A two-helix minibinder against a Clostridium DUF4143 protein

The binder covers a largely hydrophobic surface, built from helices, strands and loops, on a DUF4143 domain-containing protein from an unclassified Clostridium.

Target sequence, possibly one domain of the protein: MVIINIYQWFYTSKFVKDCDKLVEFDFTNIKKRQRYFLSDIGMASYVLNKSNILLSESNGVLNETFVYQCLIDKISTVPMFAVYGDGELDFVYRNRENGYVYGIEVKAGKKPGKTITKSLNNGKINFVIYLKGLTEGGVANKIYTIPIYLFPRFEFEDIKNI

Starting binder, 63 residues: MEDVREYLKYVEKRFEEFKKAAKELKEEFPDDEEVKEMIKSINKQFVSLYKILKKELKAEERA

Structure prediction before any mutation:
């Protein structure tokens, strides 16, 4: 039986997916449904075929939406953002199999976030995934810089802790 | 590789569907702050996508 109302239709028609809130890295108290992202398969397919759209740093909203769509394909849990102190991380993922916590920063015209750096230095996250529009990529310590358009092919498990 | 005109038509159709559904949702839940925030957020994401596709189409037509 299908329960038909406009609210449920919004979710089942792929207009919206939820993003939860992690506060002070307290994984025992995650606040549900704190942000909302457009979830549309046609949009993801187009953006993958037109990587030059992702190179536009002036379009931070679309870049975050694209990263969210890639993230829901990679993880089995509802994606979450994090607040820590007086700042915020765009996304955070805890992999329960390897125990690692990944902080994810989507470039939106901001310099490298002091909050994600503080989170790394304080041992709240193990790795930083730094997604940028224009980059050759690179690894510096535990910071992985990746072009946004390659995020669909990225696997969290490929990151080694040496 | 599909061109930007096909994607723009798709996005326009989905955006119209969203606007109709959002109007109905706001009418059904007029004082629900979660509904208001959800609609606002999704609308902003659609507008952002629509604007970039319009720019891409104009750039292709001028080339």
């Amino acid at each position: 039986m299908v329960i038909i109302n406009i609210y449920q239709w919004f979710y089942t028609s792929k207009f919206v997916k939820d993003c939860d809130k992690l506060v002070e890295f307290d994984f025992t108290n995650i606040k549900k449904r704190q942000r909302y992202f457009l979830s549309d398969i046609g949009m993801a397919s187009y953006v993958l075929n037109k990587s030059n759209i992702l190179l536009s740093e002036s379009n931070g909203v679309l870049n975050e939406t694209f990263v969210y769509q890639c993230l829901i394909d990679k993880i089995s849990t509802v994606p979450m953002f994090a607040v820590y102190g007086d700042g915020e991380l765009d996304f955070v993922y805890r992999n329960r199999e390897n125990g690692y916590v990944y902080g994810i920063e989507v470039k939106a015209g901001k310099k490298p976030g002091k909050t994600i750096t503080k989170s790394l230095n304080n041992g709240k996250i193990n790795f930083v995934i730094y997604l940028k529009g224009l980059t050759e990529g690179g690894v510096a310590n535990k910071i992985y810089t990746i072009p946004i358009y390659l995020f669909p092919r990225f696997e969290f498990e490929d990151i080694k802790n040496i | 590789m599909e061109d930007v005109r096909e994607y723009l038509k798709y996005v326009e159709k989905r955006f119209e569907e969203f606007k109709k559904a959002a109007k109905e949702l706001k009418e059904e839940f007029p004082d629900d702050e979660e509904v208001k925030e959800m609609i606002k957020s999704i609308n902003k994401q659609f507008v952002s996508l629509y604007k970039i596709l319009k720019k891409e189409l104009k750039a292709e037509e001028r080339a």

At one end of this surface, target Ile6, Tyr7, Trp9, Phe10 and Phe15 form an aromatic-rich patch. A strand carrying target Tyr36, Phe37 and Leu38 leads toward a second patch around Met43, Tyr46, Ile53 and Leu62. The binder lays both its helices across them. All structures here are modelled, and every effect is a computed estimate, not a measurement. Each variant is built on the best design so far and compared with it, and replacements always refer to the binder.

1. Glu17Ser + Glu37Val + Ser41Ile. Glu17 grazes target Trp9 and Phe15, Glu37 grazes target Tyr36, and Ser41 hydrogen-bonds to the backbone of that tyrosine. Predicted binding is greatly reduced, and the starting design stays. No reliable complex emerges to inspect. Isoleucine cannot make the serine's side-chain hydrogen bond and needs more room, which may explain the loss.

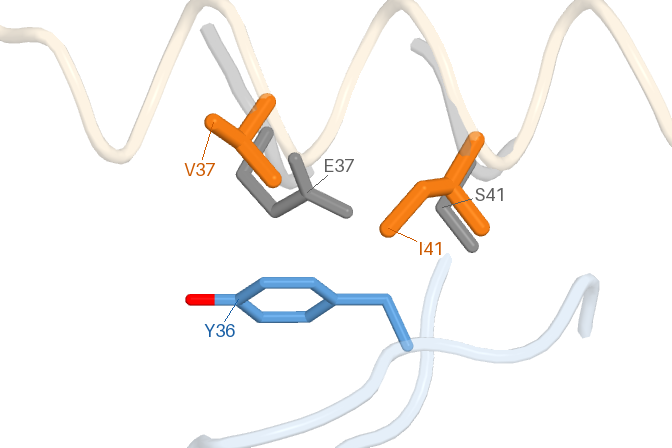
Ser41Ile and Glu37Val beside target Tyr36, with old side chains gray, new ones orange and target residues blue. Here and below, any dashes link polar atoms that lie close in one sampled model; the text follows the consensus of the predictions, so the two can differ.

2. Tyr7Arg + Met38Phe. Binder Tyr7 lies against target Tyr46, while Met38 nestles among target Tyr7, Phe10, Tyr11, Val16 and Tyr36. Predicted affinity falls sharply, and the pair is dropped. The model cannot place the binder with confidence. A rigid ring may fit poorly where flexible methionine sat, and arginine gives up an aromatic contact.

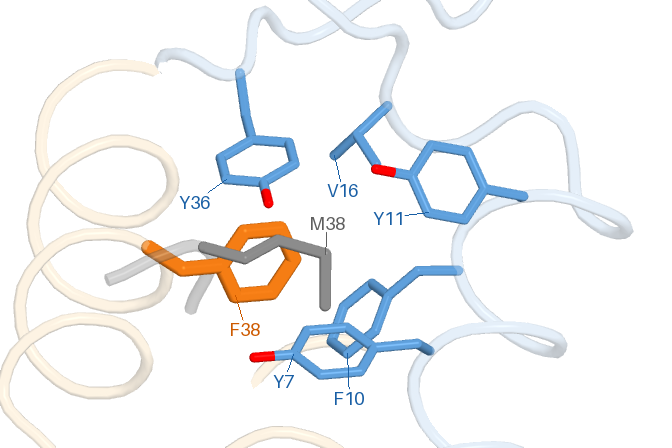
Met38Phe among target Tyr7, Phe10, Tyr11, Val16 and Tyr36.

3. Tyr7Leu + Ala21Val. Binder Tyr7 rests on target Tyr46, and Ala21 sits against target Ile6, Trp9 and Phe10. The variant is predicted to weaken binding severely and is set aside. Its position on the target is uncertain. Leucine lacks tyrosine's ring and hydroxyl, and branched valine suits helices less well than alanine, so either could be responsible.

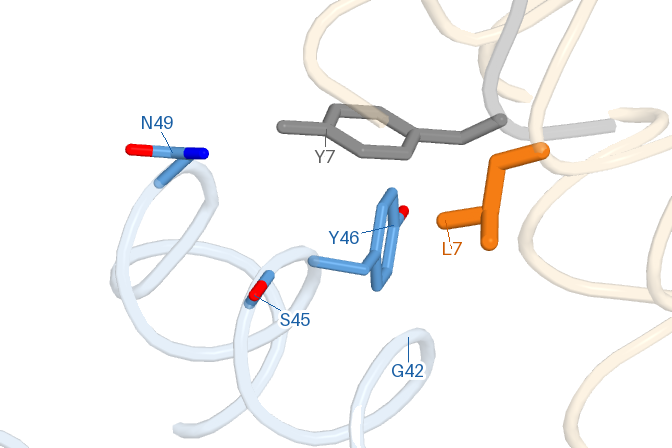
Tyr7Leu near target Gly42, Ser45, Tyr46 and Asn49.

4. Tyr7Gln + Met38Val. Binder Tyr7 contacts target Tyr46, and Met38 fills the pocket between target Phe10 and Tyr36. Computed binding goes far down, so neither replacement is kept. No dependable pose results. Valine is probably too short to fill the pocket, although the loss of binder Tyr7 again prevents a clean attribution.

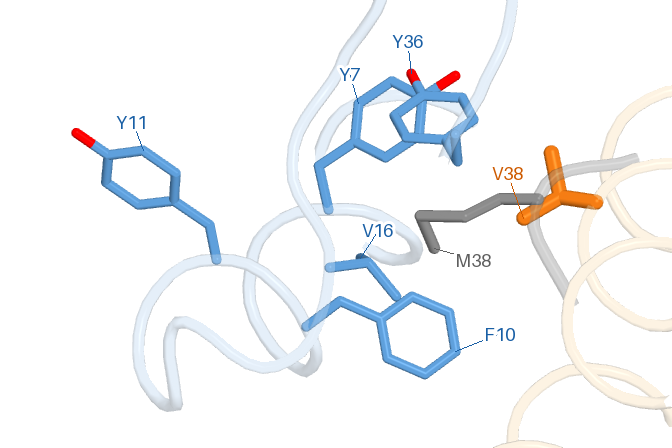
Met38Val with target Tyr7, Phe10, Tyr11, Val16 and Tyr36.

5. Phe18His + Ala21Arg + Leu25Ile. Along the first helix, Phe18 touches target Phe10 and Phe15, Ala21 touches target Ile6, Trp9 and Phe10, and Leu25 touches target Ile6, Tyr7 and Phe10. The combination is expected to hurt binding and is discarded. The model settles on no convincing arrangement. Putting a smaller, more polar ring against the target's phenylalanines is one plausible cause.

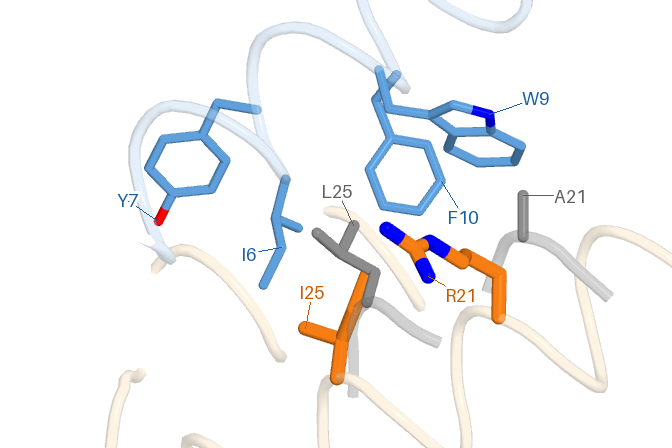
Leu25Ile and Ala21Arg facing target Ile6, Tyr7, Trp9 and Phe10.

6. Ala21Gly + Glu34Arg. Ala21 rests against target Ile6, Trp9 and Phe10, while Glu34 only brushes target Tyr7, Arg33 and Tyr36. Predicted affinity rises greatly, and this becomes the best design so far. Gly21 scarcely touches the patch. Arg34 hydrogen-bonds to the backbone of target Lys32 and lies against target Arg33 despite their like charges. Farther away, binder Tyr7 gains a hydrogen bond to the backbone of target Ile41, binder Tyr10 moves from target Asp40 to Ile41, and binder Arg14 loses its salt bridge to Asp40. These distant changes suggest that the helix reseats itself, though neither replacement can be credited alone.

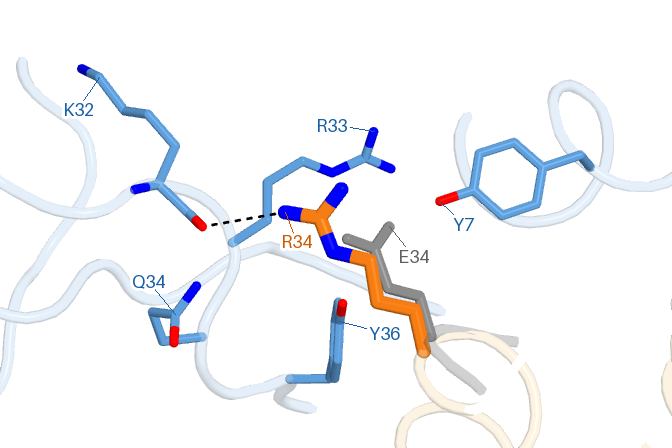
Glu34Arg near target Tyr7, Lys32, Arg33, Gln34 and Tyr36.

7. Leu25Pro + Leu53Lys. Leu25 covers target Ile6, Tyr7 and Phe10, and Leu53 meets target Tyr46. Predicted binding is much reduced, and variant 6 stands. The complex is too uncertain to read. Proline probably disrupts the first helix, while lysine brings charge to a hydrophobic contact.

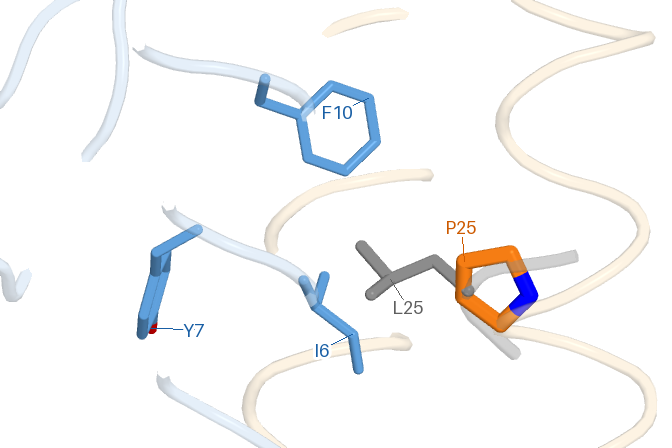
Leu25Pro opposite target Ile6, Tyr7 and Phe10.

8. Asp3Val + Glu37His + Met38Tyr. Asp3 skims target Tyr46, Glu37 leans on target Tyr36, and Met38 contacts target Tyr7, Phe10, Val16 and Tyr36. The set is expected to hurt binding badly and is not retained. No trustworthy pose is found. This time binder Tyr7 is intact, which adds to the suspicion that the pocket prefers methionine.

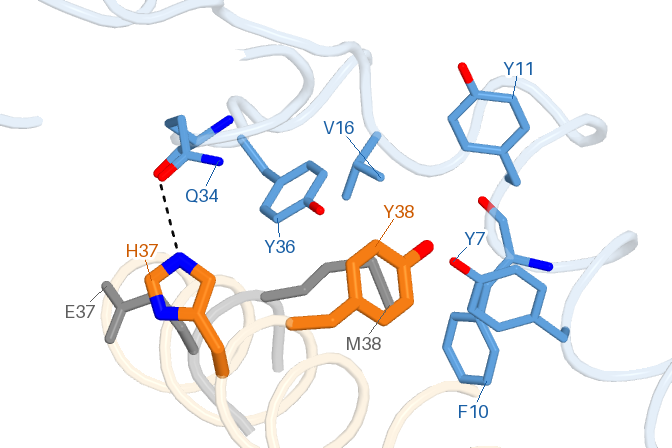
Met38Tyr and Glu37His with target Tyr7, Phe10, Tyr11, Val16, Gln34 and Tyr36.

9. Val4Thr + Val35Gly + Ile52Phe. Val4 touches target Tyr46, Val35 touches target Tyr7, and Ile52 touches target Leu62. Together the replacements are predicted to strengthen binding, and all are carried forward into a new best design so far. Thr4 stays against target Tyr46 and adds hydrogen bonds to it and to target Lys50. Phe52 spreads across target Tyr46, Ile53, Leu55 and Leu62. Gly35 largely lets go of target Tyr7, which now hydrogen-bonds to binder Asp32. Fuller hydrophobic coverage and the added hydrogen bonds may both contribute.

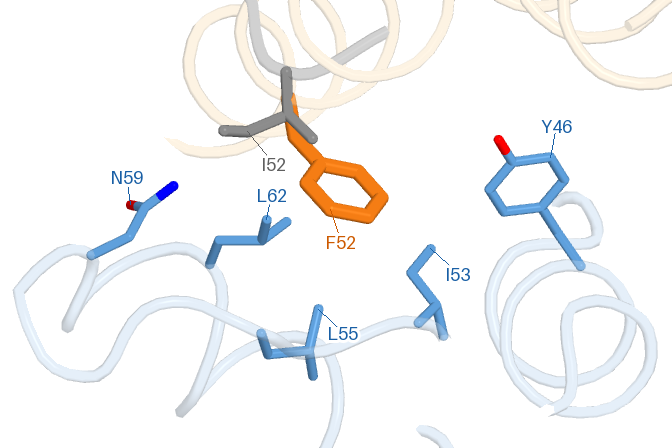
Ile52Phe among target Tyr46, Ile53, Leu55, Asn59 and Leu62.

10. Glu17Gln + Lys20Ala. Glu17 lightly touches target Trp9 and Phe15, and Lys20 has no lasting contact. Predicted binding is essentially unchanged, so variant 9 remains in place. Gln17 is just as peripheral and Ala20 stays clear of the target, suggesting that these charges matter little.

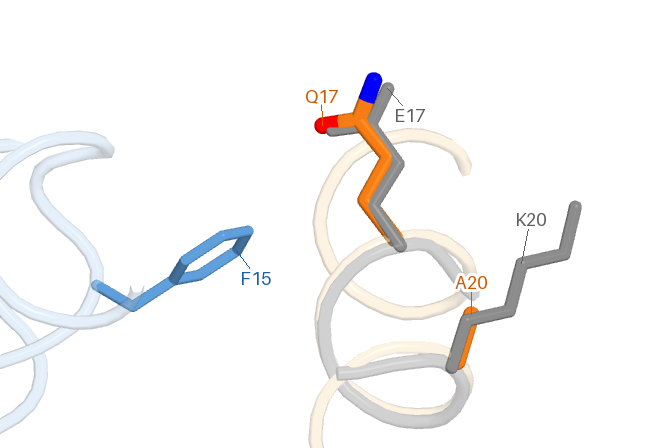
Glu17Gln and Lys20Ala near target Phe15.

11. Lys26Arg + Glu28Gln + Asp31Gly. Only Glu28 reaches the target, with a faint touch on Ile6. Computed binding holds about level, and the replacements are left behind. Gln28 keeps that touch, and the other two positions still make no steady contact, which probably explains their tolerance.

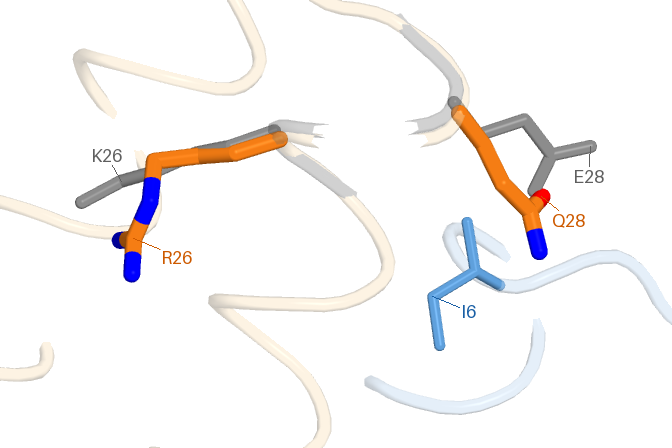
Glu28Gln and Lys26Arg near target Ile6.

12. Leu25Phe + Glu37Asp + Glu56Gln. Leu25 lies on target Ile6, Tyr7 and Phe10, Glu37 grazes target Tyr36, and Glu56 rests on target Ile53. Predicted affinity barely moves, and variant 9 is retained. Phe25 and Gln56 keep the same partners, while Asp37 draws away. The patch appears to accept a ring at position 25 without rewarding it.

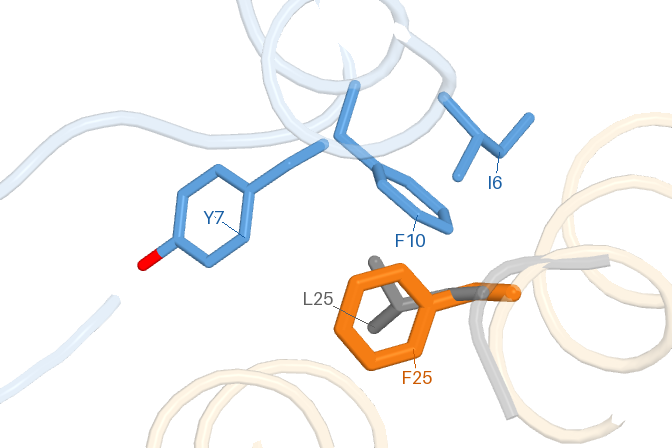
Leu25Phe against target Ile6, Tyr7 and Phe10.

13. Phe29Ala + Asp32Ser + Arg34Glu. Phe29 contacts target Ile6 and Tyr7, Asp32 hydrogen-bonds to target Tyr7, and Arg34 bonds to the backbone of target Arg33. Predicted binding is about the same, and the variant is not adopted. Ala29 and Ser32 lose contact, but Glu34 forms a salt bridge with target Arg33 and hydrogen bonds with target Tyr7 and Tyr36. Gains may offset losses. Arginine at position 34 seems dispensable here, hinting that Gly21 mattered in variant 6.

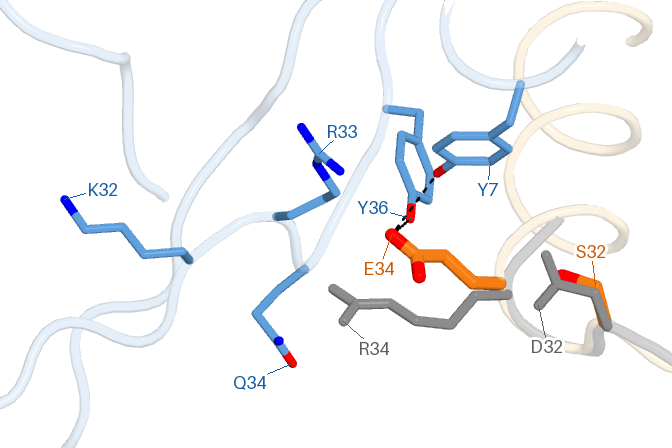
Arg34Glu and Asp32Ser with target Tyr7, Lys32, Arg33, Gln34 and Tyr36.

14. Gly21Trp + Lys44Ser. Gly21 hovers over target Ile6, Trp9 and Phe10, and Lys44 lies along target Val61. Computed binding goes down, and the pair is rejected. Trp21 reaches target Trp9, Ser13 and Phe15, but binder Glu24 leaves target Ile6 and Ser44 hardly reaches Val61. The bulky ring may displace the helix, or the lysine's packing may be missed.

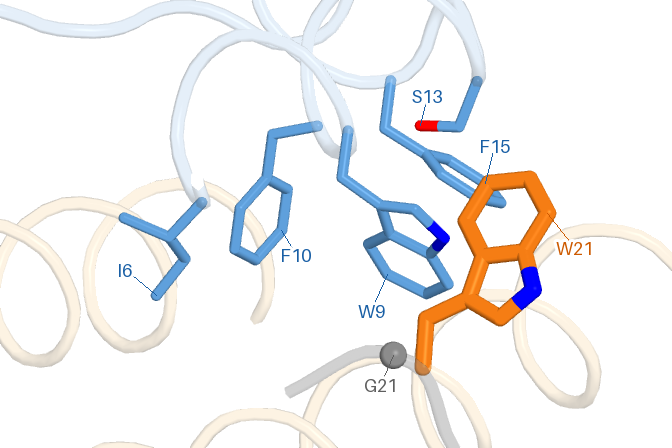
Gly21Trp beside target Ile6, Trp9, Phe10, Ser13 and Phe15.

15. Glu24Ser + Phe29Trp + Glu56Arg. Glu24 touches target Ile6, Phe29 touches target Ile6 and Tyr7, and Glu56 touches target Ile53. No appreciable change in binding is predicted, leaving variant 9 ahead by default. Ser24 keeps its contact, while Trp29 only brushes Ile6. Arg56 gains a hydrogen bond to target Tyr46, but it approaches the like charge of target Lys50, and binder Phe52 loses Tyr46. These effects may cancel.

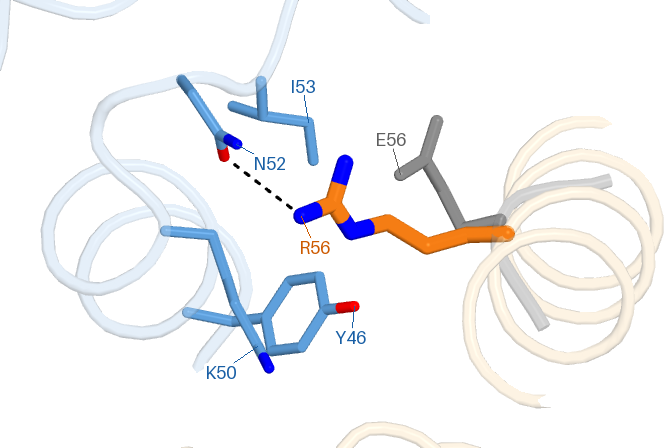
Glu56Arg near target Tyr46, Lys50, Asn52 and Ile53.

16. Tyr10Phe + Glu17Ile. Tyr10 rests on target Ile41, and Glu17 skims target Trp9 and Phe15. Predicted affinity stays much as it was, and neither replacement is taken up. Phe10 of the binder keeps the Ile41 contact, so the hydroxyl seems unnecessary. Ile17 sits more firmly on both target rings, and the contacts do not explain why this brings no gain.

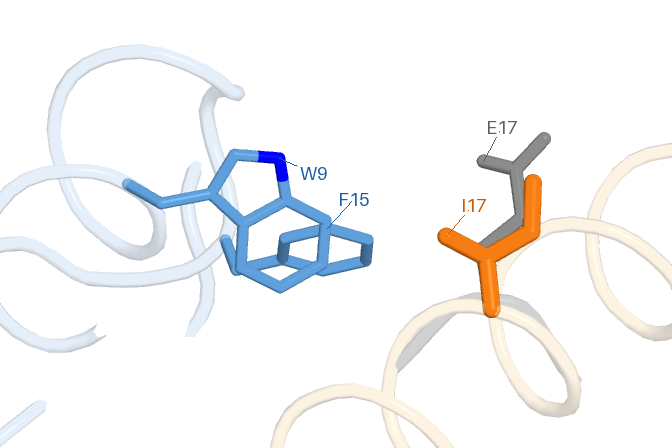
Glu17Ile against target Trp9 and Phe15.

17. Gly21Arg + Ala22Asn. Gly21 is in slight contact with target Ile6, Trp9 and Phe10, and Ala22 with target Phe10. Computed binding is effectively unchanged, and variant 9 stays. Arg21 lies against target Trp9 and Phe10, while Asn22 remains marginal. Position 21 can therefore hold a long side chain, perhaps because arginine is flexible and pairs well with aromatic rings.

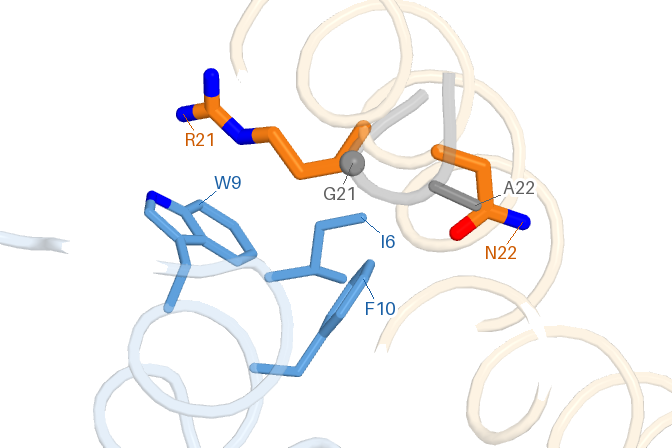
Gly21Arg and Ala22Asn facing target Ile6, Trp9 and Phe10.

18. Phe18Gln + Gly21Asp. Phe18 presses on target Phe10 and Phe15, and Gly21 grazes target Ile6, Trp9 and Phe10. The pair is predicted to weaken binding and is dropped. Gln18 keeps only a trace of contact with Phe15, Asp21 sits on target Trp9, and binder Arg14 loses its hydrogen bonds to the backbone of target Ser13 and Lys14. As in variant 5, a polar residue at position 18 may suit this patch poorly, though the added negative charge could also contribute.

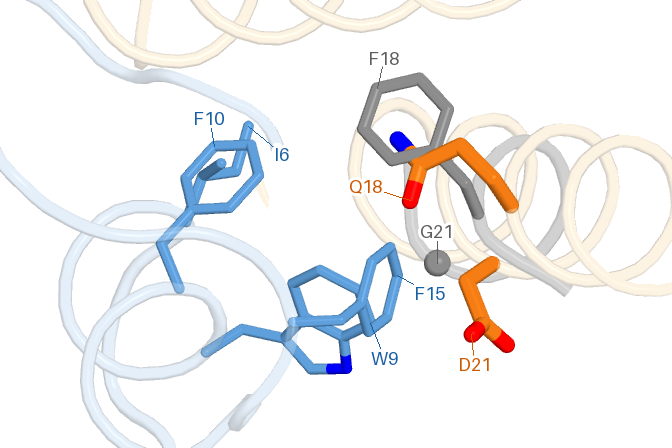
Phe18Gln and Gly21Asp with target Ile6, Trp9, Phe10 and Phe15.

The best design overall is variant 9, which carries Val4Thr + Ala21Gly + Glu34Arg + Val35Gly + Ile52Phe. Its interface is modelled with confidence, and its predicted binding is far stronger than that of the starting design.

Final binder: MEDTREYLKYVEKRFEEFKKGAKELKEEFPDDERGKEMIKSINKQFVSLYKFLKKELKAEERA

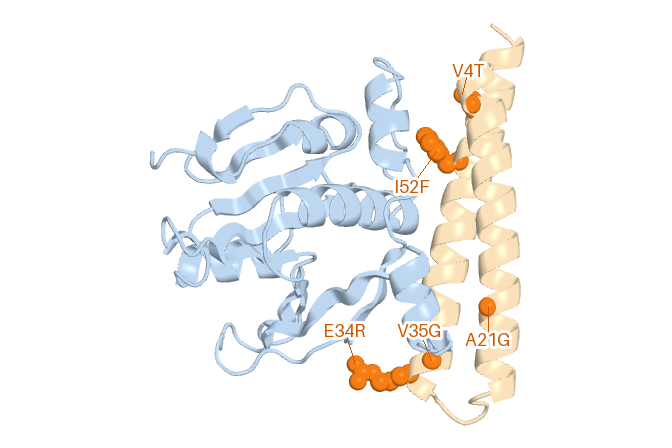
The final complex, with the target pale blue, the binder pale orange and the side chains that differ from the start as orange spheres.

The predictions favor a binder that covers both hydrophobic patches and hydrogen-bonds to the backbone between them. On the aromatic patch, they favor binder Phe18, leucine or phenylalanine at position 25, and flexible Met38 in its pocket. Position 21 is glycine in the best design, though arginine is tolerated. Around target Tyr46, they favor binder Tyr7, which also bonds to the backbone of target Ile41 and Met43, together with Thr4, a large hydrophobic residue such as Phe52, and Leu53. In the middle, binder Ser41 and Gln45 bond to the target strand, and binder Ile42, Phe46 and Leu49 supply hydrophobic packing. Of these central residues only Ser41 is varied, so the case for the others rests on their modelled contacts.

Peripheral binder positions such as 17, 20, 26, 28 and 31 appear to allow some freedom. The predictions argue against replacing binder Tyr7 or Met38, putting a polar residue at 18, placing tryptophan or aspartate at 21, adding bulk at 41, and introducing proline into a contacting helix. Because every variant combines replacements, these preferences are inferences and not isolated effects.